Target, a tail terminator protein from an unclassified Caudoviricetes phage: MNPIEARNAMLDRFVEAWKPTGFQYRVENMKALDGQPAIPTGDSPWAKVTIRHEDGATTSLTGAHGVRRYEAVGYIIVQLFAPSGDANTKLYELADMLVSAFTKLTPHDCITYSRQRFQEKPGATGMAQVNFFTDFSYESER

Starting nanobody, numbered sequentially along the chain: QVQLVESGGGLVQPGRSLRLSCAASGYTSSDYPNAWYRQAPGKQRELVASIFLSGRTKYADSVKGRFTISRDNGKNTVYLQMNSLKPEDTAVYYCNVNFSDYWGQGTQVTVSS

Predicted starting complex, target first:
Amino acid sequence: MNPIEARNAMLDRFVEAWKPTGFQYRVENMKALDGQPAIPTGDSPWAKVTIRHEDGATTSLTGAHGVRRYEAVGYIIVQLFAPSGDANTKLYELADMLVSAFTKLTPHDCITYSRQRFQEKPGATGMAQVNFFTDFSYESER
Amino acid sequence: QVQLVESGGGLVQPGRSLRLSCAASGYTSSDYPNAWYRQAPGKQRELVASIFLSGRTKYADSVKGRFTISRDNGKNTVYLQMNSLKPEDTAVYYCNVNFSDYWGQGTQVTVSS
């Protein structure tokens, strides 16, 4: 699995979970569609998805001569934003939904997710924020 | 400027096939999930088929086994192959990018004897 295939599989999992909410999302370093602001306006929840590979690859030593397997590792950050005033109820619902999305078994991709967690952030006026995290790993050959 | 142009609709007899096309401009269709929706008179717009960034597809139960969503990245075009058409498939069909508020004008599909 290469980084593009892994990114697409990780984004598919997020999008499949997020789509039923009807809320907007953005992906870091992806151009917004024309006419969409970089930061959604209005009083609706929204999310920003960031995928980070960690430095250095973990190498598996098993394989045929001239082919090496290594473990690519990193984490996904989903910054969740919602109107303040409900003691983070909406944000906790969305974060818990993402925990479920990234613990669900999917036989069609070879990505392992682990350590789903979230962290409350001090909110800006009118908007609260919770960050969801999951670690990931997948196998690559070189 | 995002533009979505649906085509390929028409009047057909039950049991026949149609292929809908969605020509996209102003974005690269393979960078986003793509979908087909339909809206029959007096009903809410409903999701029919989706194709995700990995190429994995999902379908509404009412069309599974009869409809196939696909895309041609070289033409920046998304397709809906509709086989074994039924009168219940009569609707205006809309393509959609990124499950967004961008909609084309739609293409009418009418299945009637």

The target site combines a helical face (Arg7, Asn8, Leu11, Asp12, Val15, Glu16, Lys19), a strand residue (Tyr25) and loop residues (Gln24, Met30 to Gln36). Initially, the binder's CDR2 lies against the helix, its N-terminus and CDR1 meet the loop, and CDR3 spans both. All structures and outcomes here come from computation, with nothing measured at the bench. Each step modifies the parent, the best design so far.

Step 1 combines p.Tyr32His in CDR1 with p.Asn98Asp in CDR3. Tyr32 packs against target Met30 and Leu33 and hydrogen-bonds to the Lys31 backbone; Asn98 touches and hydrogen-bonds to target Tyr25. The pair ranks better and becomes the parent. Asp98 keeps the Tyr25 contacts, His32 retains only Leu33, and binder Gly26 gains a backbone bond with target Asp34. The loop may sit more comfortably, though neither substitution is isolated.

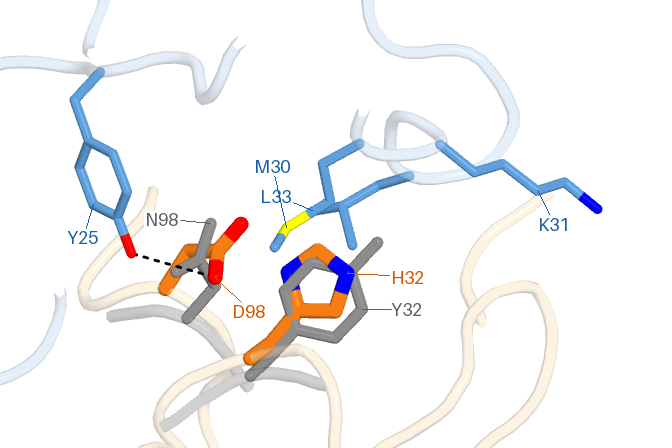
Substitutions p.Tyr32His and p.Asn98Asp near target Tyr25, Met30, Lys31 and Leu33, with old side chains gray, new ones orange and target residues blue. Here and below, any dashes link polar atoms that lie close in one sampled model; the text follows the consensus of the predictions, so the two can differ.

Step 2, p.Pro33Val, replaces a CDR1 proline resting on target Val15. The ranking is about level, and the parent stays. Valine makes the same contact, so either small nonpolar residue seems adequate.

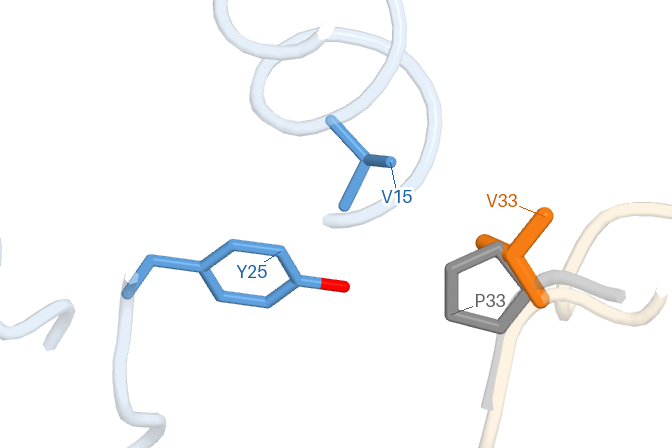
Substitution p.Pro33Val with target Val15 and Tyr25.

Step 3 pairs p.Tyr27Phe in CDR1 with p.Val97Arg in CDR3, where both old residues touch target Leu33. Predicted affinity falls sharply. Both replacements still reach Leu33, but the pose shifts, separating binder Gly26 from target Asp34 and binder Phe99 from target Val15. New polar contacts with target Lys19 and Gln24 apparently cannot compensate.

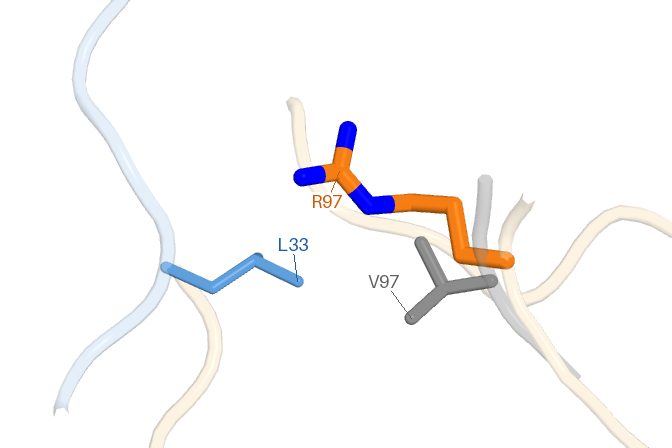
Substitution p.Val97Arg with target Leu33.

Step 4 makes p.Val97Ile and p.Phe99Val in CDR3. Val97 meets target Leu33, while Phe99 lies against target Val15 and Lys19. The variant scores far below the parent. Ile97 keeps Leu33, but Val99 only grazes target Tyr25, and the binder's Gly26 and Asp98 hydrogen bonds disappear. Valine is plausibly too short to replace the ring.

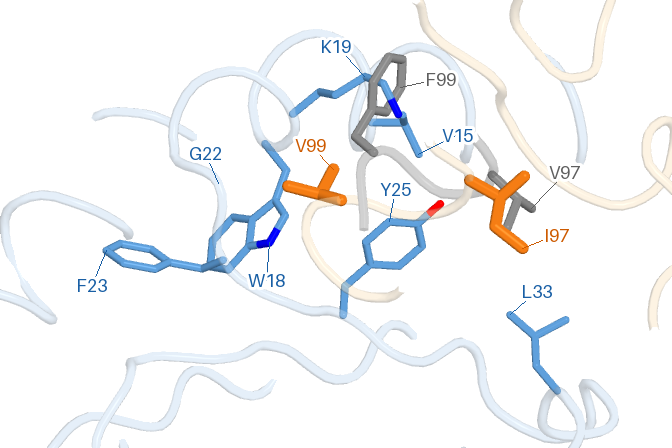
Substitutions p.Val97Ile and p.Phe99Val with target residues including Val15, Lys19, Tyr25 and Leu33.

Step 5 applies p.Val97Arg alone, again replacing the valine against target Leu33. This design is predicted to bind much more tightly and is the new parent. Arg97 preserves the packing and hydrogen-bonds to the backbone of target Lys31, as suits a long chain with a donor tip. Binder Val2 takes over from Gly26 in bonding to target Asp34. The comparison implicates p.Tyr27Phe in step 3, at least alongside arginine, although no recognized target contact explains the hydroxyl's value.

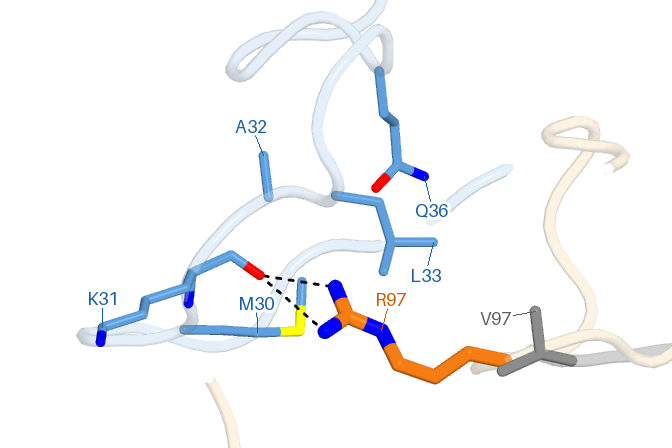
Substitution p.Val97Arg with target Met30 to Leu33 and Gln36.

Step 6 alters CDR1 with p.His32Tyr and p.Asn34Ser. His32 now rests on target Met30; Asn34 has no consistent partner on the target. The result ranks far worse. No reliable pose emerges, leaving open whether tyrosine crowds the rearranged interface or Asn34 supports the binder's own loop.

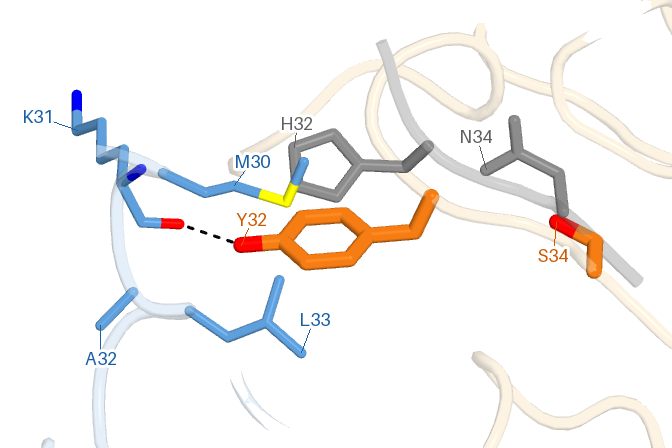
Substitutions p.His32Tyr and p.Asn34Ser with target Met30 to Leu33.

Step 7 introduces p.Arg97Trp and p.Phe99Tyr. Arg97 engages target Lys31 and Leu33, and Phe99 covers target Val15 and Lys19. Together they are predicted to impair binding severely, and the complex cannot be placed with confidence. Tryptophan probably cannot mimic arginine's flexible reach, though the added hydroxyl at 99 may also interfere.

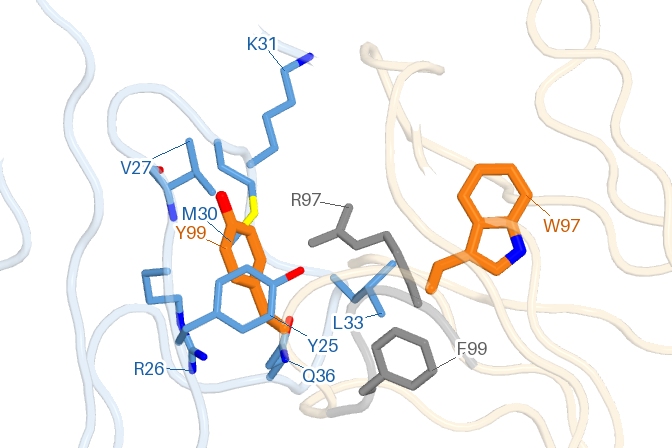
Substitutions p.Arg97Trp and p.Phe99Tyr overlaid on the parent's pose, with target residues including Tyr25, Lys31 and Leu33.

Step 8 tests p.Ser54Phe in CDR2 and p.Asp101Asn in CDR3. Ser54 hydrogen-bonds to target Asp12 through backbone and side chain, and Asp101 touches target Gln24. The design scores far below the parent, with its docking uncertain. Phenylalanine removes a hydroxyl and adds bulk beside a carboxylate, a likely cost, but the lost charge at 101 could contribute.

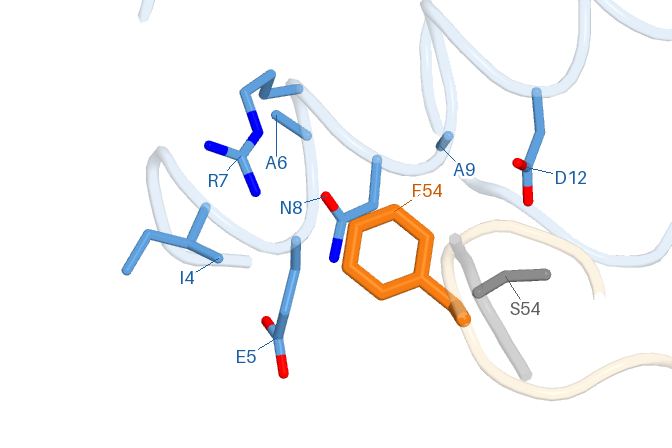
Substitution p.Ser54Phe overlaid on the parent's pose, with target residues including Arg7, Asn8 and Asp12.

Step 9 brings p.Gly26Lys in CDR1 together with p.Arg97Thr. The Gly26 backbone bonds to target Lys31, and Arg97 holds target Lys31 and Leu33. Predicted affinity falls steeply. Lys26 finds no stable partner, Thr97 barely reaches the target, and binder Val2 loses its bonds to target Asp34. Threonine seems too short, and lysine may disturb a turn that suits glycine.

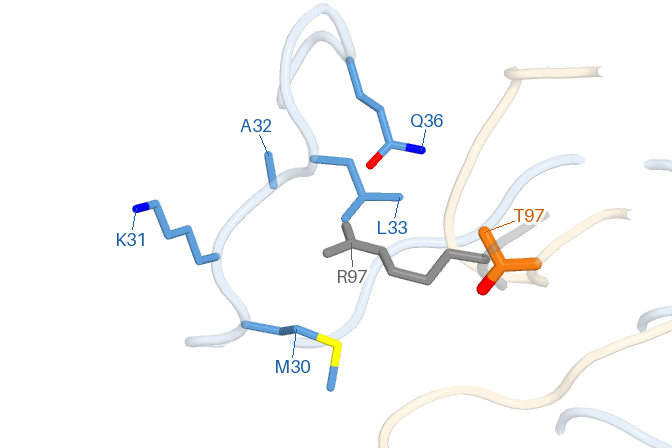
Substitution p.Arg97Thr with target Met30 to Leu33 and Gln36.

Step 10 combines p.Leu53Arg in CDR2 with p.Tyr102Leu in CDR3. Leu53 lies against target Asn8, Leu11 and Asp12; Tyr102 touches target Leu33, Gly35 and Gln36 and bonds to the Asp34 backbone. The variant ranks worse. Arg53 adds a salt bridge to Asp12, but Leu102 gives up Gln36 and the hydrogen bond, and binder Pro33 leaves target Val15. These losses may outweigh the new charge pair.

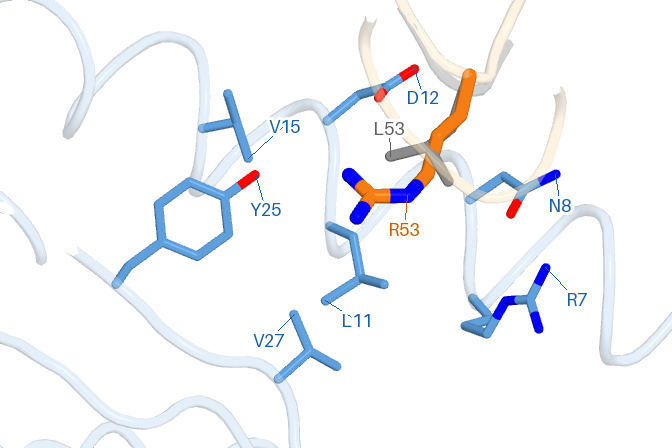
Substitution p.Leu53Arg with target residues including Asn8, Leu11 and Asp12.

In step 11, p.His32Val and p.Asp98Phe replace the binder's partners for target Met30 and Tyr25, respectively. The design is predicted to bind far more weakly, and its pose is unresolved. Phenylalanine cannot reproduce the hydrogen bond to Tyr25, and valine may fall short of Met30; either could matter.

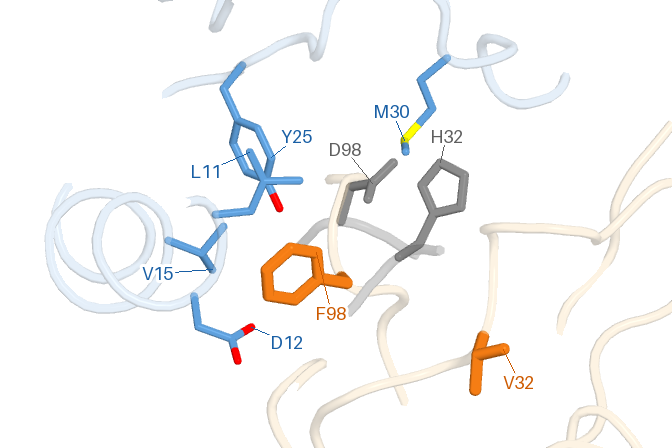
Substitutions p.His32Val and p.Asp98Phe with target residues including Tyr25 and Met30.

Step 12 makes p.Gly26Asp and, in CDR3, p.Ser100Gly. Gly26 bonds to target Lys31, while Ser100 just brushes target Gln36. The pair scores far below the parent. Both new residues make only glancing contact, and the binder shifts, bringing framework Tyr37 and Leu47 onto target Lys19 as Val2 loses its grip on the target loop. Removing one glycine and adding another may reshape both CDRs.

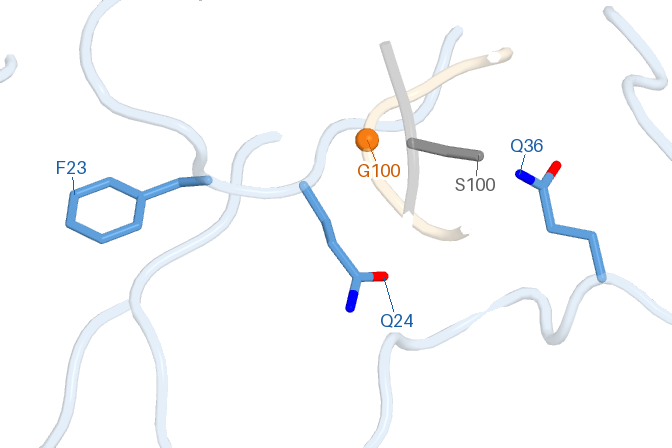
Substitution p.Ser100Gly with target Phe23, Gln24 and Gln36.

Step 13 introduces charges through p.Phe99Glu and p.Tyr102Lys. Phe99 covers target Val15 and Lys19, and Tyr102 lines target Leu33 to Gln36. Predicted affinity falls heavily. Glu99 moves to target Tyr25, with backbone bonds to Arg26 and Gln36, while Lys102 keeps only target Gly35. Charged chains appear to be poor replacements for these packing rings.

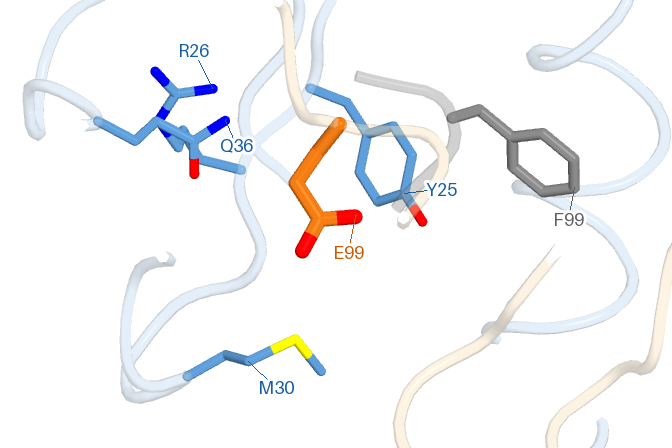
Substitution p.Phe99Glu with the parent overlaid on the new pose, near target Tyr25, Arg26, Met30 and Gln36.

Step 14 pairs p.Pro33Val with p.Arg56Lys in CDR2. Pro33 touches target Val15; Arg56 forms salt bridges with target Asp12 and Glu16 and touches His108. The combination is predicted to improve binding, and both substitutions are carried forward. Val33 keeps Val15, Lys56 pairs only with Glu16, and binder Leu53 gains a backbone bond to target Asn8. Since p.Pro33Val was neutral on an earlier parent, lysine may be what lets CDR2 settle, but it is never tested alone.

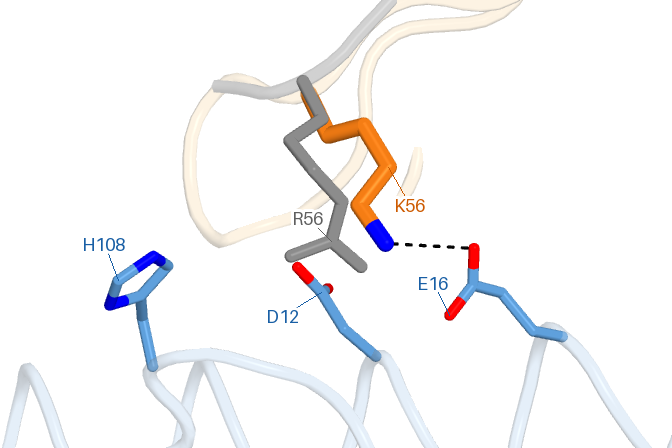
Substitution p.Arg56Lys with target Asp12, Glu16 and His108.

Step 15 combines p.His32Tyr and p.Asp101Asn, at the contacts with target Met30 and Gln24. It ranks far worse. Both contacts survive, yet binder Val2, Leu53 and Tyr102 lose contacts with target Lys31, Asn8 and Gly35, respectively. Each substitution also belongs to an earlier unfavorable pair, so both are suspect, and local contacts do not explain the drop.

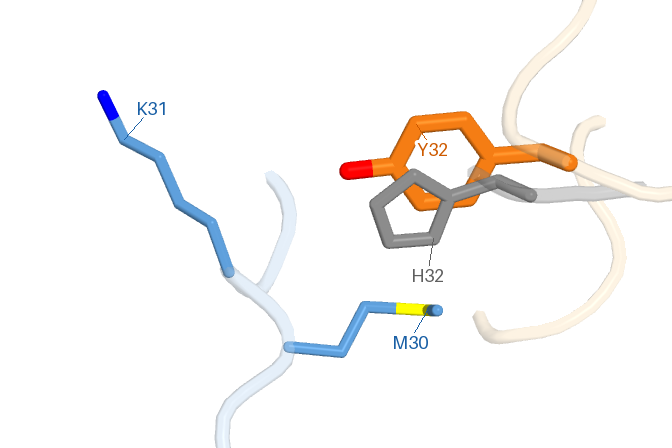
Substitution p.His32Tyr with target Met30 and Lys31.

Step 16 enlarges CDR2 with p.Phe52Trp and p.Leu53Tyr. Phe52 lies across target Asp12, Val15 and Glu16, and Leu53 against target Asn8 and Leu11. Predicted affinity is essentially unchanged, so the parent stands. Trp52 keeps the same partners, and Tyr53 adds packing with target Val15 and a hydrogen bond to Tyr25. Binder Val33 and Asp98 lose those very interactions, suggesting an even trade.

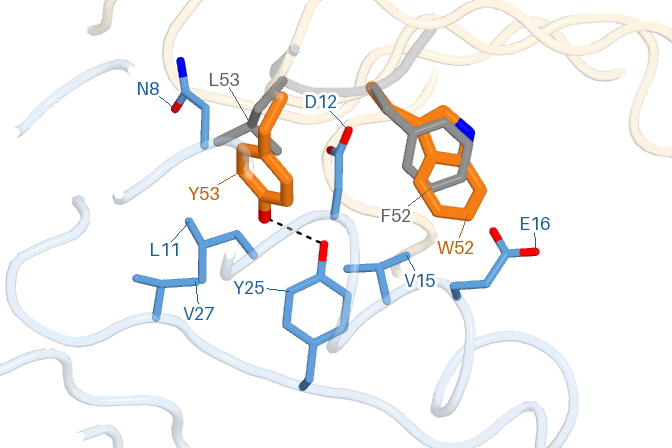
Substitutions p.Phe52Trp and p.Leu53Tyr with target residues including Asn8, Leu11, Val15, Glu16 and Tyr25.

The best design is that of step 14, carrying p.Tyr32His, p.Pro33Val, p.Arg56Lys, p.Val97Arg and p.Asn98Asp. It ranks far better than the start, and its interface is modelled with confidence.

Final nanobody: QVQLVESGGGLVQPGRSLRLSCAASGYTSSDHVNAWYRQAPGKQRELVASIFLSGKTKYADSVKGRFTISRDNGKNTVYLQMNSLKPEDTAVYYCNRDFSDYWGQGTQVTVSS

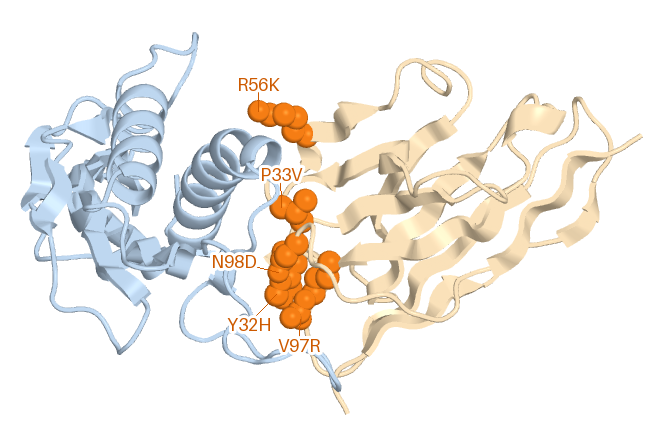
The final complex, with the target pale blue, the binder pale orange and side chains that differ from the start as orange spheres.

The predictions favor a binder that holds the target's loop and helix together. At the loop, the clearest preference is for binder Arg97, which packs against target Leu33 and bonds to the Lys31 backbone. Binder Tyr27 and Tyr102 add aromatic packing, His32 meets target Met30, and the Val2 backbone bonds to target Asp34. Binder Asp98 supplies a polar partner for target Tyr25.

On the helix, the favored design places Phe99 and a small nonpolar residue at 33 against target Val15, the small hydroxyl of Ser54 beside target Asp12, and Lys56 and Lys58 opposite target Glu16. Binder positions 52 and 53 provide packing and accept larger aromatics without gain.

The predictions discourage phenylalanine at 27 and, on evidence from paired substitutions only, replacing binder Gly26, His32, Ser54, Arg97 or Asp101, putting a bulky nonpolar residue at 98, or removing the rings at 99 and 102. Extra salt bridges appear to be worth little when they cost the hold on the target loop.